# Side-chain replacements in a minibinder against a bacterial lactamase

Target, a bacterial lactamase: MTIQWYGHSCFKISTKPEGRGSGEDVVIFTDPYNKEIGMRPPQGRADVVTVSHDHPGHNNAEALRGEAAVLDLPGEYSIKGVSIKGVNSFHDKEEGAERGLNTIFVFESEGIRFCHLGDLATSLDKKQLEEINGVDILAVPVGGPYSLMAKEAKAVVDQIEPKIVLPMHYKTPGNKLKLEDEKKFCKEIGICPREKTPKLILKKKDLESEKIQVFLMEAVNA

Starting binder: MTLLTLNLRVTDPDGEEYYVTRVVDLDEYPGKSVSEVADEQGARLLARAERAGLTVSPEDLTIEVNPDGRPARPDPDSESISLRDN

In silico complex, binder last:
Amino acid sequence: MTIQWYGHSCFKISTKPEGRGSGEDVVIFTDPYNKEIGMRPPQGRADVVTVSHDHPGHNNAEALRGEAAVLDLPGEYSIKGVSIKGVNSFHDKEEGAERGLNTIFVFESEGIRFCHLGDLATSLDKKQLEEINGVDILAVPVGGPYSLMAKEAKAVVDQIEPKIVLPMHYKTPGNKLKLEDEKKFCKEIGICPREKTPKLILKKKDLESEKIQVFLMEAVNA
Amino acid sequence: MTLLTLNLRVTDPDGEEYYVTRVVDLDEYPGKSVSEVADEQGARLLARAERAGLTVSPEDLTIEVNPDGRPARPDPDSESISLRDN
């Protein structure tokens, strides 16, 4: 499984599900953004696009080529040998009354479970934790102001107990959104990587570490 | 990509209604007709929901073909639940 960050909440996940042999990788993009957030939209081919909620920072599926499946609702998905689960959640602390719904997406391929929290705004309840059902790699919003802040993000990491944490949705150069940077979260979790990671290339065996790892991903500039 | 979307309205023991949604890629079922995939996936989803203790009827199952790769629910604001592997 190969993971690249395009900035904000957009990840590119390239995977070869069991039984696909010499075929092209299955490519998933999460929460592709519009140019109005101040960054160049992601480019490339996608087989699947996930959209956690309807916002210009997360909903630009049309930026990508390949007649992708566009998934924006809770449910079970079986697409090109990838198992995908959308879990219902909220983009506020009032059960969606103010800012609406947020879909958490969990991908399973190559024996690896990747969870993207979208713009989750509160801790998870018991039902949501059971539906998520274990996570190897967690993409977690950390920059607020309407999603998890640093302390809340740490609390959600503690609930999920992932092996790898990828902070997202934080202040970066060129992003016009009013976000906090990643440093408060790194302090809360007690892991502050000195260098950014341009790409993760992972196999199931690479996830046998007893200690949680945090990677600050280097954004792929479009 | 052509998707098959199954939406099942379920009622829990407390009388609360939810949707269980399952979406499959029809290209994963070579040699099967759309009707064959729909019947198989529909029967499995009903059986899973019943084993989970939910009240279900075949009349609560809606099946849709999505040739544009964009699955939808009848009410996108309704609550959804996941069934355990079942």
């Amino acid at each position: 499984m190969t993971i690249q960050w395009y900035g904000h909440s957009c990840f590119k996940i390239s995977t070869k599900p069991e039984g696909r042999g010499s075929g092209e990788d299955v490519v998933i993009f999460t929460d592709p953004y519009n140019k109005e957030i101040g960054m160049r939209p992601p480019q490339g081919r996608a087989d699947v696009v996930t959209v956690s909620h309807d916002h210009p920072g997360h909903n630009n599926a049309e930026a990508l080529r390949g007649e992708a499946a566009v998934l924006d609702l809770p449910g079970e998905y079986s697409i090109k040998g990838v198992s995908i689960k959308g879990v219902n959640s909220f983009h506020d602390k009032e059960e969606g009354a103010e800012r609406g719904l947020n879909t958490i997406f969990v991908f399973e391929s190559e024996g690896i479970r990747f969870c993207h929290l979208g713009d989750l705004a509160t801790s998870l309840d018991k039902k949501q934790l059971e539906e998520i059902n274990g996570v190897d790699i967690l993409a977690v919003p950390v920059g607020g102001p309407y999603s998890l802040m640093a302390k809340e993000a740490k609390a959600v990491v503690d609930q999920i107990e992932p092996k790898i944490v990828l902070p997202m949705h934080y202040k970066t150069p060129g992003n016009k959104l009013k976000l906090e940077d990643e440093k408060k979260f790194c302090k809360e979790i007690g892991i502050c990587p000195r260098e950014k990671t341009p790409k993760l290339i992972l196999k199931k065996k690479d996830l046998e570490s007893e200690k949680i790892q945090v990677f600050l991903m280097e954004a792929v500039n479009a | 990509m052509t998707l098959l979307t199954l939406n099942l309205r379920v009622t829990d023991p407390d009388g609360e209604e939810y949707y269980v949604t399952r979406v499959v890629d029809l290209d994963e079922y070579p040699g099967k007709s759309v009707s064959e995939v729909a019947d198989e996936q529909g029967a499995r989803l009903l059986a899973r929901a019943e084993r989970a203790g939910l009240t279900v009827s075949p009349e609560d199952l809606t099946i849709e073909v999505n040739p544009d790769g964009r699955p939808a629910r009848p009410d996108p604001d309704s609550e959804s639940i996941s069934l355990r592997d079942n």

All structures and binding effects described here were predicted by computation, not measured in a laboratory.

## Trial 1: L3I+E28R+A72S+I81L

In the starting design, the first parent, Leu3 lay against target Ile79 and Ile81 against target Lys127, while Ala72 grazed target Leu73. Binder Glu28 touched target Ile79 and Lys80 and hydrogen-bonded to the backbone of target Lys80 and Gly81.

With these four replacements, the binder was expected to bind far less tightly. No reliable complex emerged, so no single replacement could be blamed.

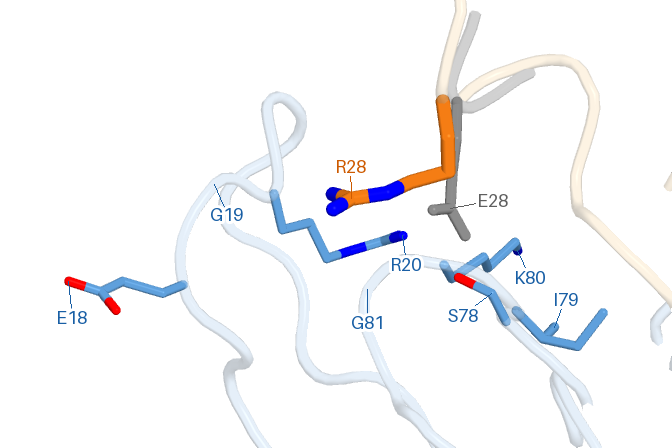
E28R near target Arg20, Ile79 and Lys80, with the old side chain gray, the new one orange and target residues blue. Only one of the repeated predictions is pictured each time, with dashes for its possible hydrogen bonds; the text counts only contacts that most of the models share.

## Trial 2: V24I

Val24, in the binder's second strand, only brushed target Ser78. V24I likely made a poorer binder than the parent. Isoleucine added no contact, and binder Leu3 lost its packing against target Ile79, perhaps because the extra methyl group nudged neighboring side chains.

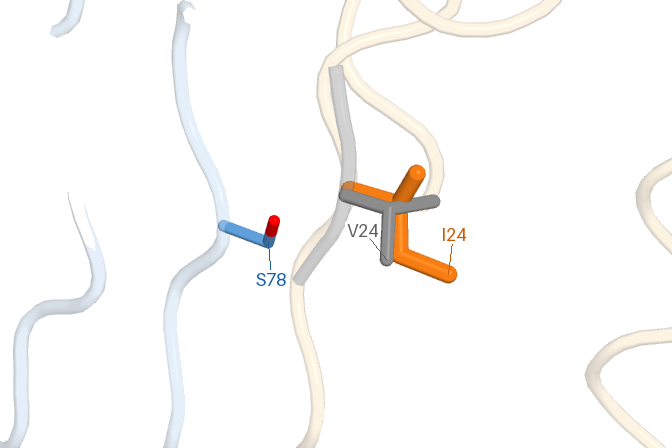
V24I beside target Ser78.

## Trial 3: A72E+L83V

Binder loop residues Ala72 and Leu83 made glancing contact with target Leu73 and Glu76, respectively. The prediction for this pair was a large setback.

Both new side chains stayed marginal. Binder Ser80 gained packing against target Pro74, and binder Arg84 a hydrogen bond to the backbone of target Glu130, so the contacts did not explain the loss.

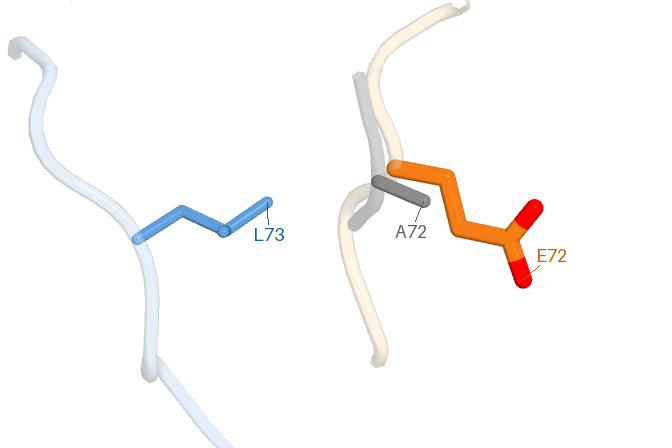
A72E beside target Leu73.

## Trial 4: P71A+L83M

Binder loop residue Pro71 rested on target Leu71, while binder Leu83 skimmed target Glu76. With both replacements in place, predicted binding fell sharply, and the binder could not be placed reliably. Losing proline may have removed both a nonpolar contact and a restraint on the loop, though its effect was not isolated.

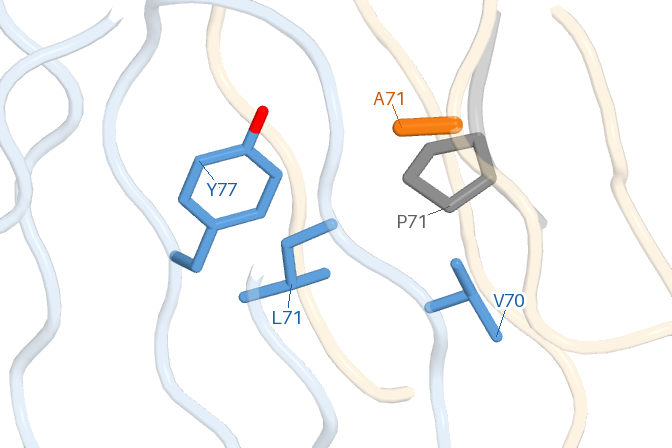
P71A with target Val70, Leu71 and Tyr77.

## Trial 5: R22Q+R73L

Arg22, in the binder's second strand, formed a salt bridge with target Glu76, and binder loop residue Arg73 lightly touched target Leu73 and Pro74. With both arginines replaced, the binder was expected to bind much more weakly.

Its position on the target became uncertain. Neutral glutamine cannot form a salt bridge, a plausible cause, although R73L may have contributed.

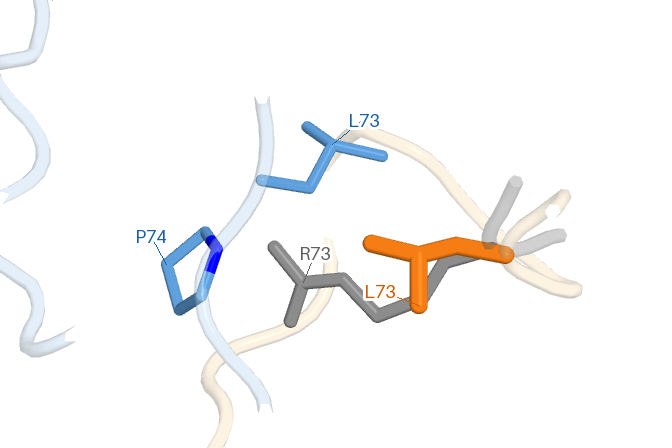
R73L near target Leu73 and Pro74.

## Trial 6: R73Q

Here binder Arg73, at the fringe of target Leu73 and Pro74, was replaced alone. R73Q likely gave a weaker binder than the parent, even though glutamine packed against target Leu73. The positive charge may have mattered more than this added contact, given the acidic target Asp72 nearby.

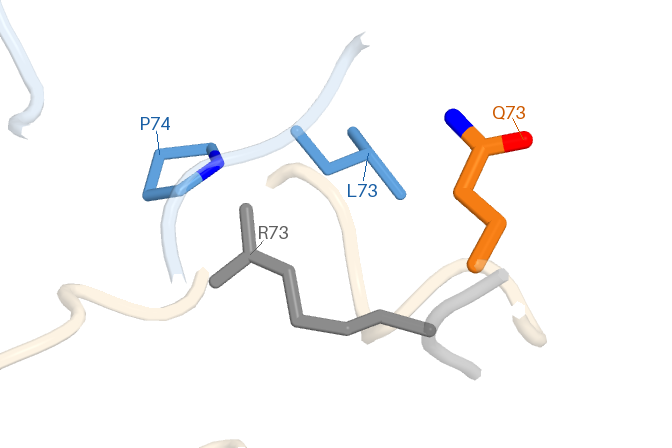
R73Q near target Leu73 and Pro74.

## Trial 7: Y18F+L83M

Tyr18, in the binder's second strand, just reached target Lys127, as binder Leu83 did target Glu76. The computed result was a major setback, with no dependable bound arrangement.

Such faint contacts offered little explanation. L83M also appeared in trial 4, which cast suspicion on it without clearing the loss of the tyrosine hydroxyl.

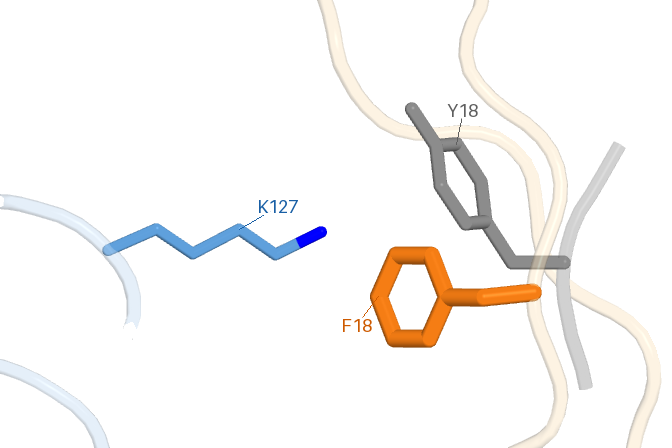
Y18F beside target Lys127.

## Trial 8: M1L+R22P+D25W+R73G

Binder Met1 made a backbone hydrogen bond with target Glu67 and lay against target Ala69, Ile79 and Lys80. In the binder's second strand, Arg22 paired with target Glu76, while Asp25 bonded backbone to backbone with target Ser78 and touched target Ile79. Binder Arg73 grazed target Leu73 and Pro74.

With these replacements in place, modelled binding dropped steeply, leaving no credible complex. Proline lacks both arginine's charge and a backbone NH, so it could have disrupted the salt bridge and the strand, but the other replacements may have shared the blame.

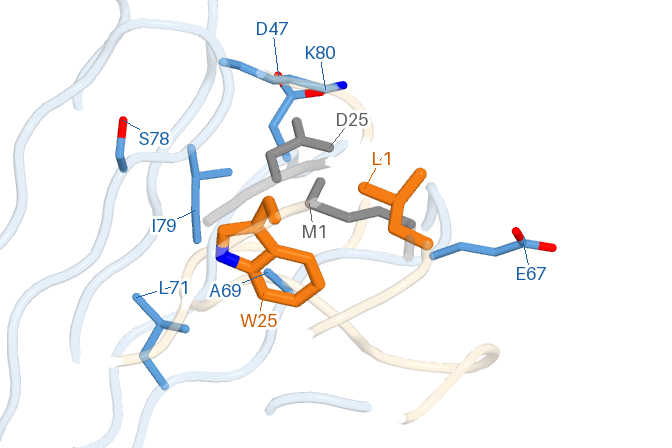
M1L and D25W, superimposed on the parent's pose, with target Glu67, Ala69, Ser78, Ile79 and Lys80.

## Trial 9: V23F+D77E

Binder strand residue Val23 made backbone hydrogen bonds with target Glu76 and Ser78 and leaned on target Tyr77. Binder loop residue Asp77 had no lasting target contact. With V23F+D77E, much looser binding was expected.

Phe23 kept all of valine's contacts, and the backbone of binder Leu83 gained a hydrogen bond to target Glu76. The contacts left the result unexplained, though crowding by the larger ring was possible.

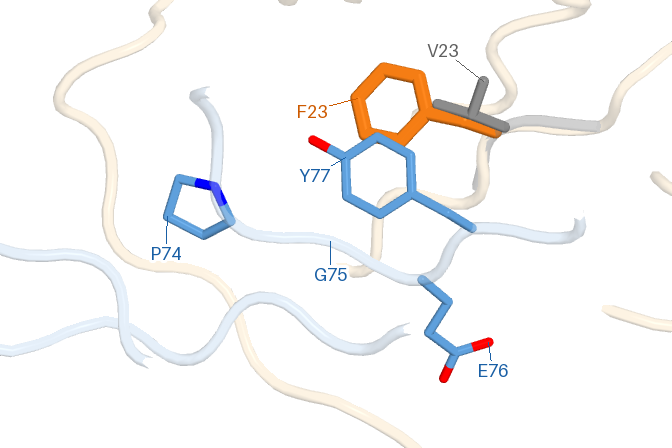
V23F with target Pro74, Gly75, Glu76 and Tyr77.

## Trial 10: S80P

Binder loop residue Ser80 sat at the edge of target Pro74, Asn88 and Lys127. S80P likely made a better binder than the parent, and it was carried forward.

Proline packed against target Pro74 and Asn88. Binder Arg73 gained a salt bridge with target Asp72, while binder Ser82 lost its backbone hydrogen bond to target Glu131. The ring probably supplied nonpolar surface and stiffened the loop in a suitable shape.

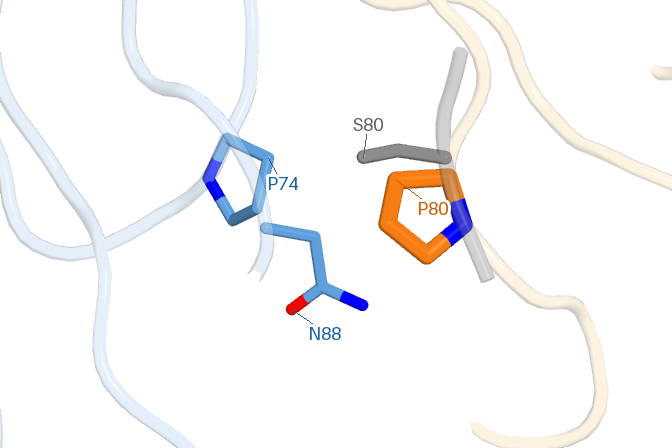
S80P with target Pro74 and Asn88.

## Trial 11: R48K+R73H

In the new parent, helix residue Arg48 formed a salt bridge with target Glu76. Binder Arg73 formed another with target Asp72 and lay along target Leu73. This pair was predicted to be a large setback.

No trustworthy complex remained. Lysine keeps the charge but has less reach and fewer hydrogen-bond donors, and histidine is mostly neutral, so either bridge may have suffered.

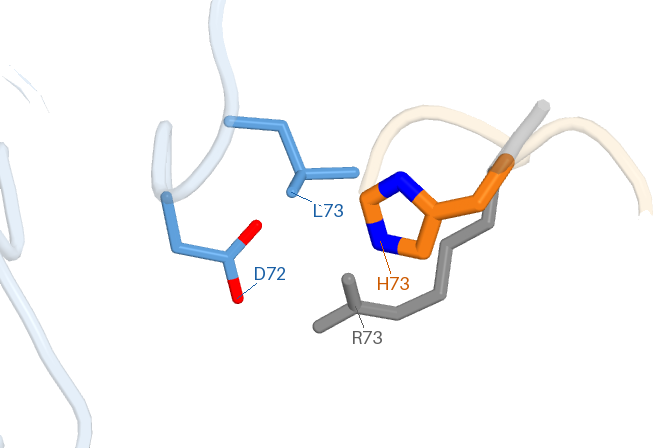
R73H with target Asp72 and Leu73.

## Trial 12: E28Q+S82T

In this parent, loop residue Glu28 touched target Ser78 and Ile79, hydrogen-bonding to Ser78 and the backbone of target Ile79 and Lys80. Binder Ser82 touched and hydrogen-bonded to target Glu131. With E28Q+S82T in place, predicted binding rose, and this design became the parent.

Gln28 hydrogen-bonded to target Ser78 and the backbone of target Ser78 and Gly81, while resting on target Ile79 and Lys80. Thr82 kept the bond to target Glu131, regained the backbone one and packed against target Gly75 and Lys85. Binder Leu3 left target Ile79. Glutamine's amide can donate hydrogen bonds to backbone carbonyls, and threonine adds a methyl group for packing; either could have supplied the gain.

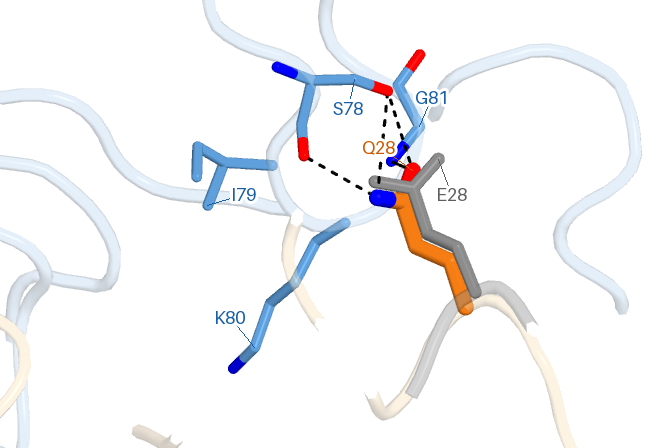
E28Q with target Ser78, Ile79, Lys80 and Gly81.

## Trial 13: R22L+Q28E

Binder Arg22 packed against target Glu76 and paired with its charge, while binder Gln28 engaged target Ser78 through Gly81. With R22L+Q28E, the binder was expected to bind less tightly.

Leu22 kept the packing but not the salt bridge. Glu28 still touched target Lys80 but traded its hydrogen bonds for a salt bridge with target Arg20, and binder Leu3 shifted from target Ala69 to Ile79. The new charge pair apparently did not repay the polar contacts lost.

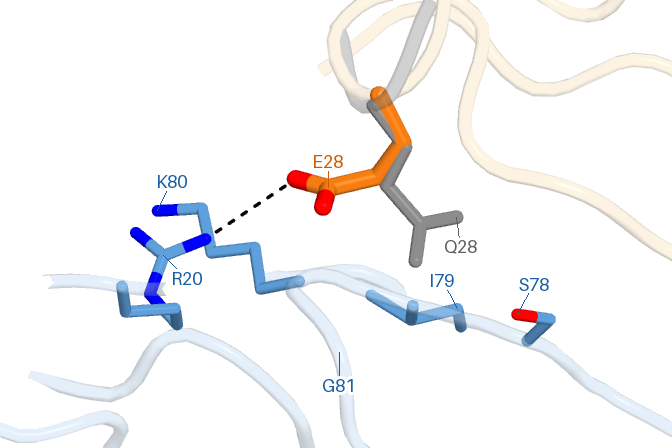
Q28E with target Arg20 and Ser78 through Gly81.

## Trial 14: R48L+R70K

Binder Arg48 paired with target Glu76, and binder loop residue Arg70 formed a salt bridge with target Glu62 while covering target Val70. R48L+R70K likely made a far poorer binder than the parent.

The binding mode was unresolved. As in trial 11, the loss suggested that target Glu76 favored arginine at binder position 48, although both trials also replaced another arginine.

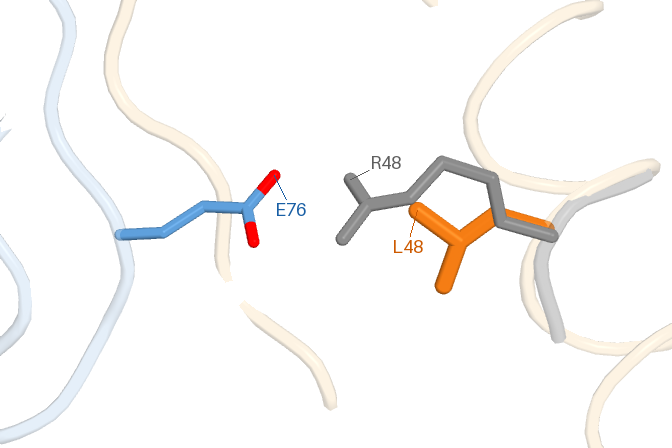
R48L, superimposed on the parent's pose, with target Glu76.

## Trial 15: L3N+V23A

Leu3, in the binder's first strand, touched target Ala69. Binder Val23 lay against target Tyr77, between its backbone bonds to target Glu76 and Ser78. The modelled outcome was a severe setback, without a convincing complex.

Both replacements removed nonpolar surface, and alanine favors strands less than valine, so the interface or the binder's own fold may have loosened.

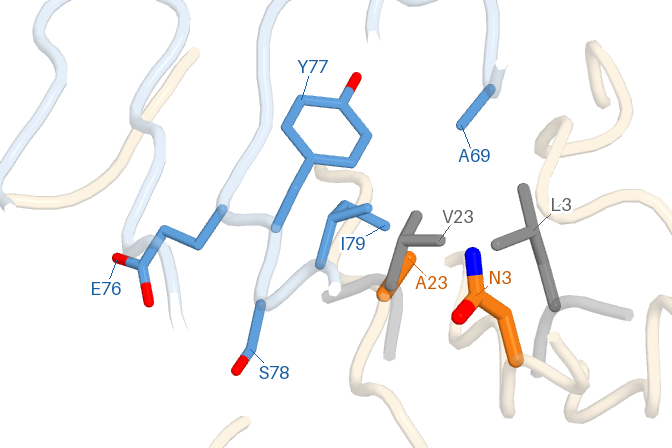
V23A and L3N with target Ala69 and Glu76 through Ile79.

## Trial 16: L3F+R70E+R73Y+P74G

Binder Leu3 touched target Ala69. Binder Arg70 and Arg73 paired with target Glu62 and Asp72 and lay on target Val70 and Leu73, respectively, while binder Pro74 brushed that same leucine. With all four replacements in place, computed binding fell heavily.

No reliable placement was found. Charge reversal near target Glu62, a lost bridge to target Asp72 and a floppier loop were all plausible causes.

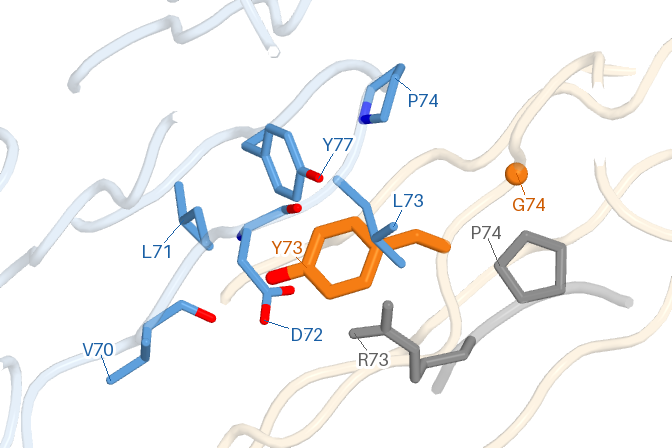
R73Y and P74G, superimposed on the parent's pose, with target Val70 through Pro74 and Tyr77.

## Trial 17: L54Y

Binder loop residue Leu54 made no persistent contact with the target. With L54Y, the binder was expected to bind about as tightly, and the parent was retained. Tyrosine also stayed clear of the target, which probably explained the tolerance.

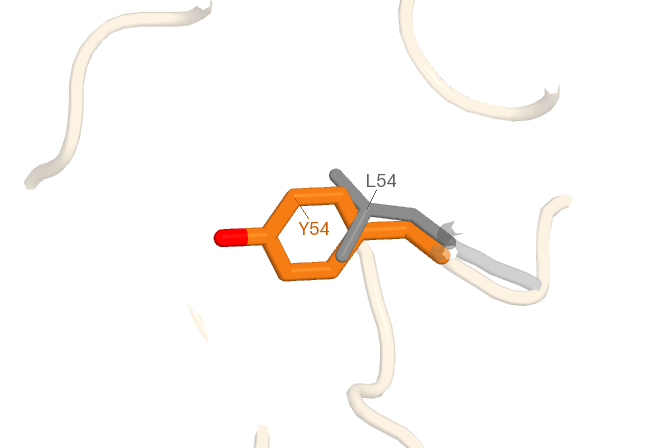
L54Y, with no target residue close enough to draw.

## Trial 18: E17V+Y19T+P67E+R84P

Binder Glu17 and Tyr19 lay in the second strand, and binder Pro67 and Arg84 in loops; none touched the target consistently. Together, these replacements likely made a better binder than the parent, and all were kept.

The new residues made no stable target contacts either, so the gain had no direct explanation. Valine and threonine favor strands and proline restricts loops, so the binder may have held its shape better.

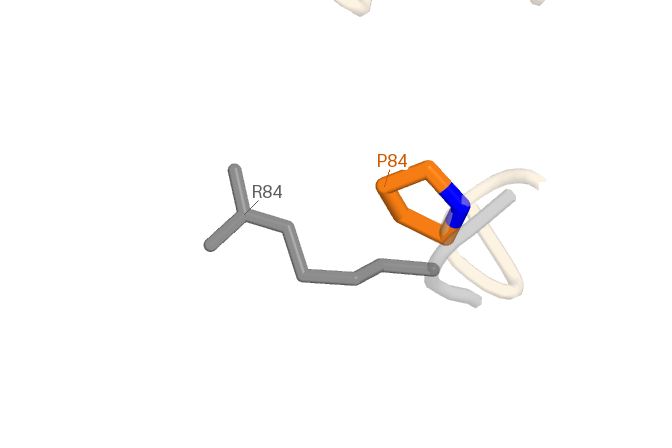
R84P, with no target residue close enough to draw.

## The resulting design and what the target favored

The best design carried E17V+Y19T+E28Q+P67E+S80P+S82T+R84P. It was predicted to bind far better than the starting design, with a confidently modelled interface.

Final binder: MTLLTLNLRVTDPDGEVYTVTRVVDLDQYPGKSVSEVADEQGARLLARAERAGLTVSPEDLTIEVNEDGRPARPDPDSEPITLPDN

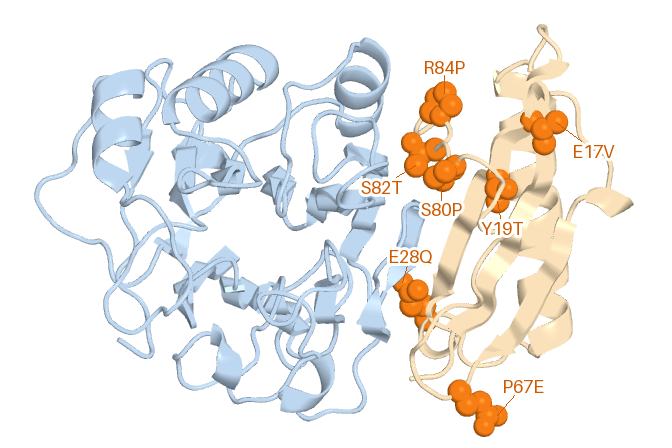
The final complex, with the target pale blue, the binder pale orange and side chains that differ from the start as orange spheres.

The predictions favored a binder strand paired with target Glu76 through Ser78, using the backbones of binder Thr21, Val23 and Asp25. Nonpolar side chains flanked this pairing: binder Val23 on target Tyr77, binder Met1 and Leu3 on target Ala69, and binder Pro71 on target Leu71.

They also favored arginines facing the target's acidic residues: binder Arg22 and Arg48 at target Glu76, binder Arg70 at target Glu62, and binder Arg73 at target Asp72. Every trial replacing one of these fared worse, although only Arg73 was tested alone.

At the edges, the predictions preferred proline at binder position 80 and, as a pair, glutamine at 28 for hydrogen bonds to the target backbone and threonine at 82 for packing and hydrogen bonding. Binder Asp85 also reached target Lys85 and Asn133 in the final complex. The changes to avoid, judged mostly from combined replacements, were removing those arginines, putting proline in the pairing strand, resizing binder Val23 and replacing binder Leu3 or Leu83.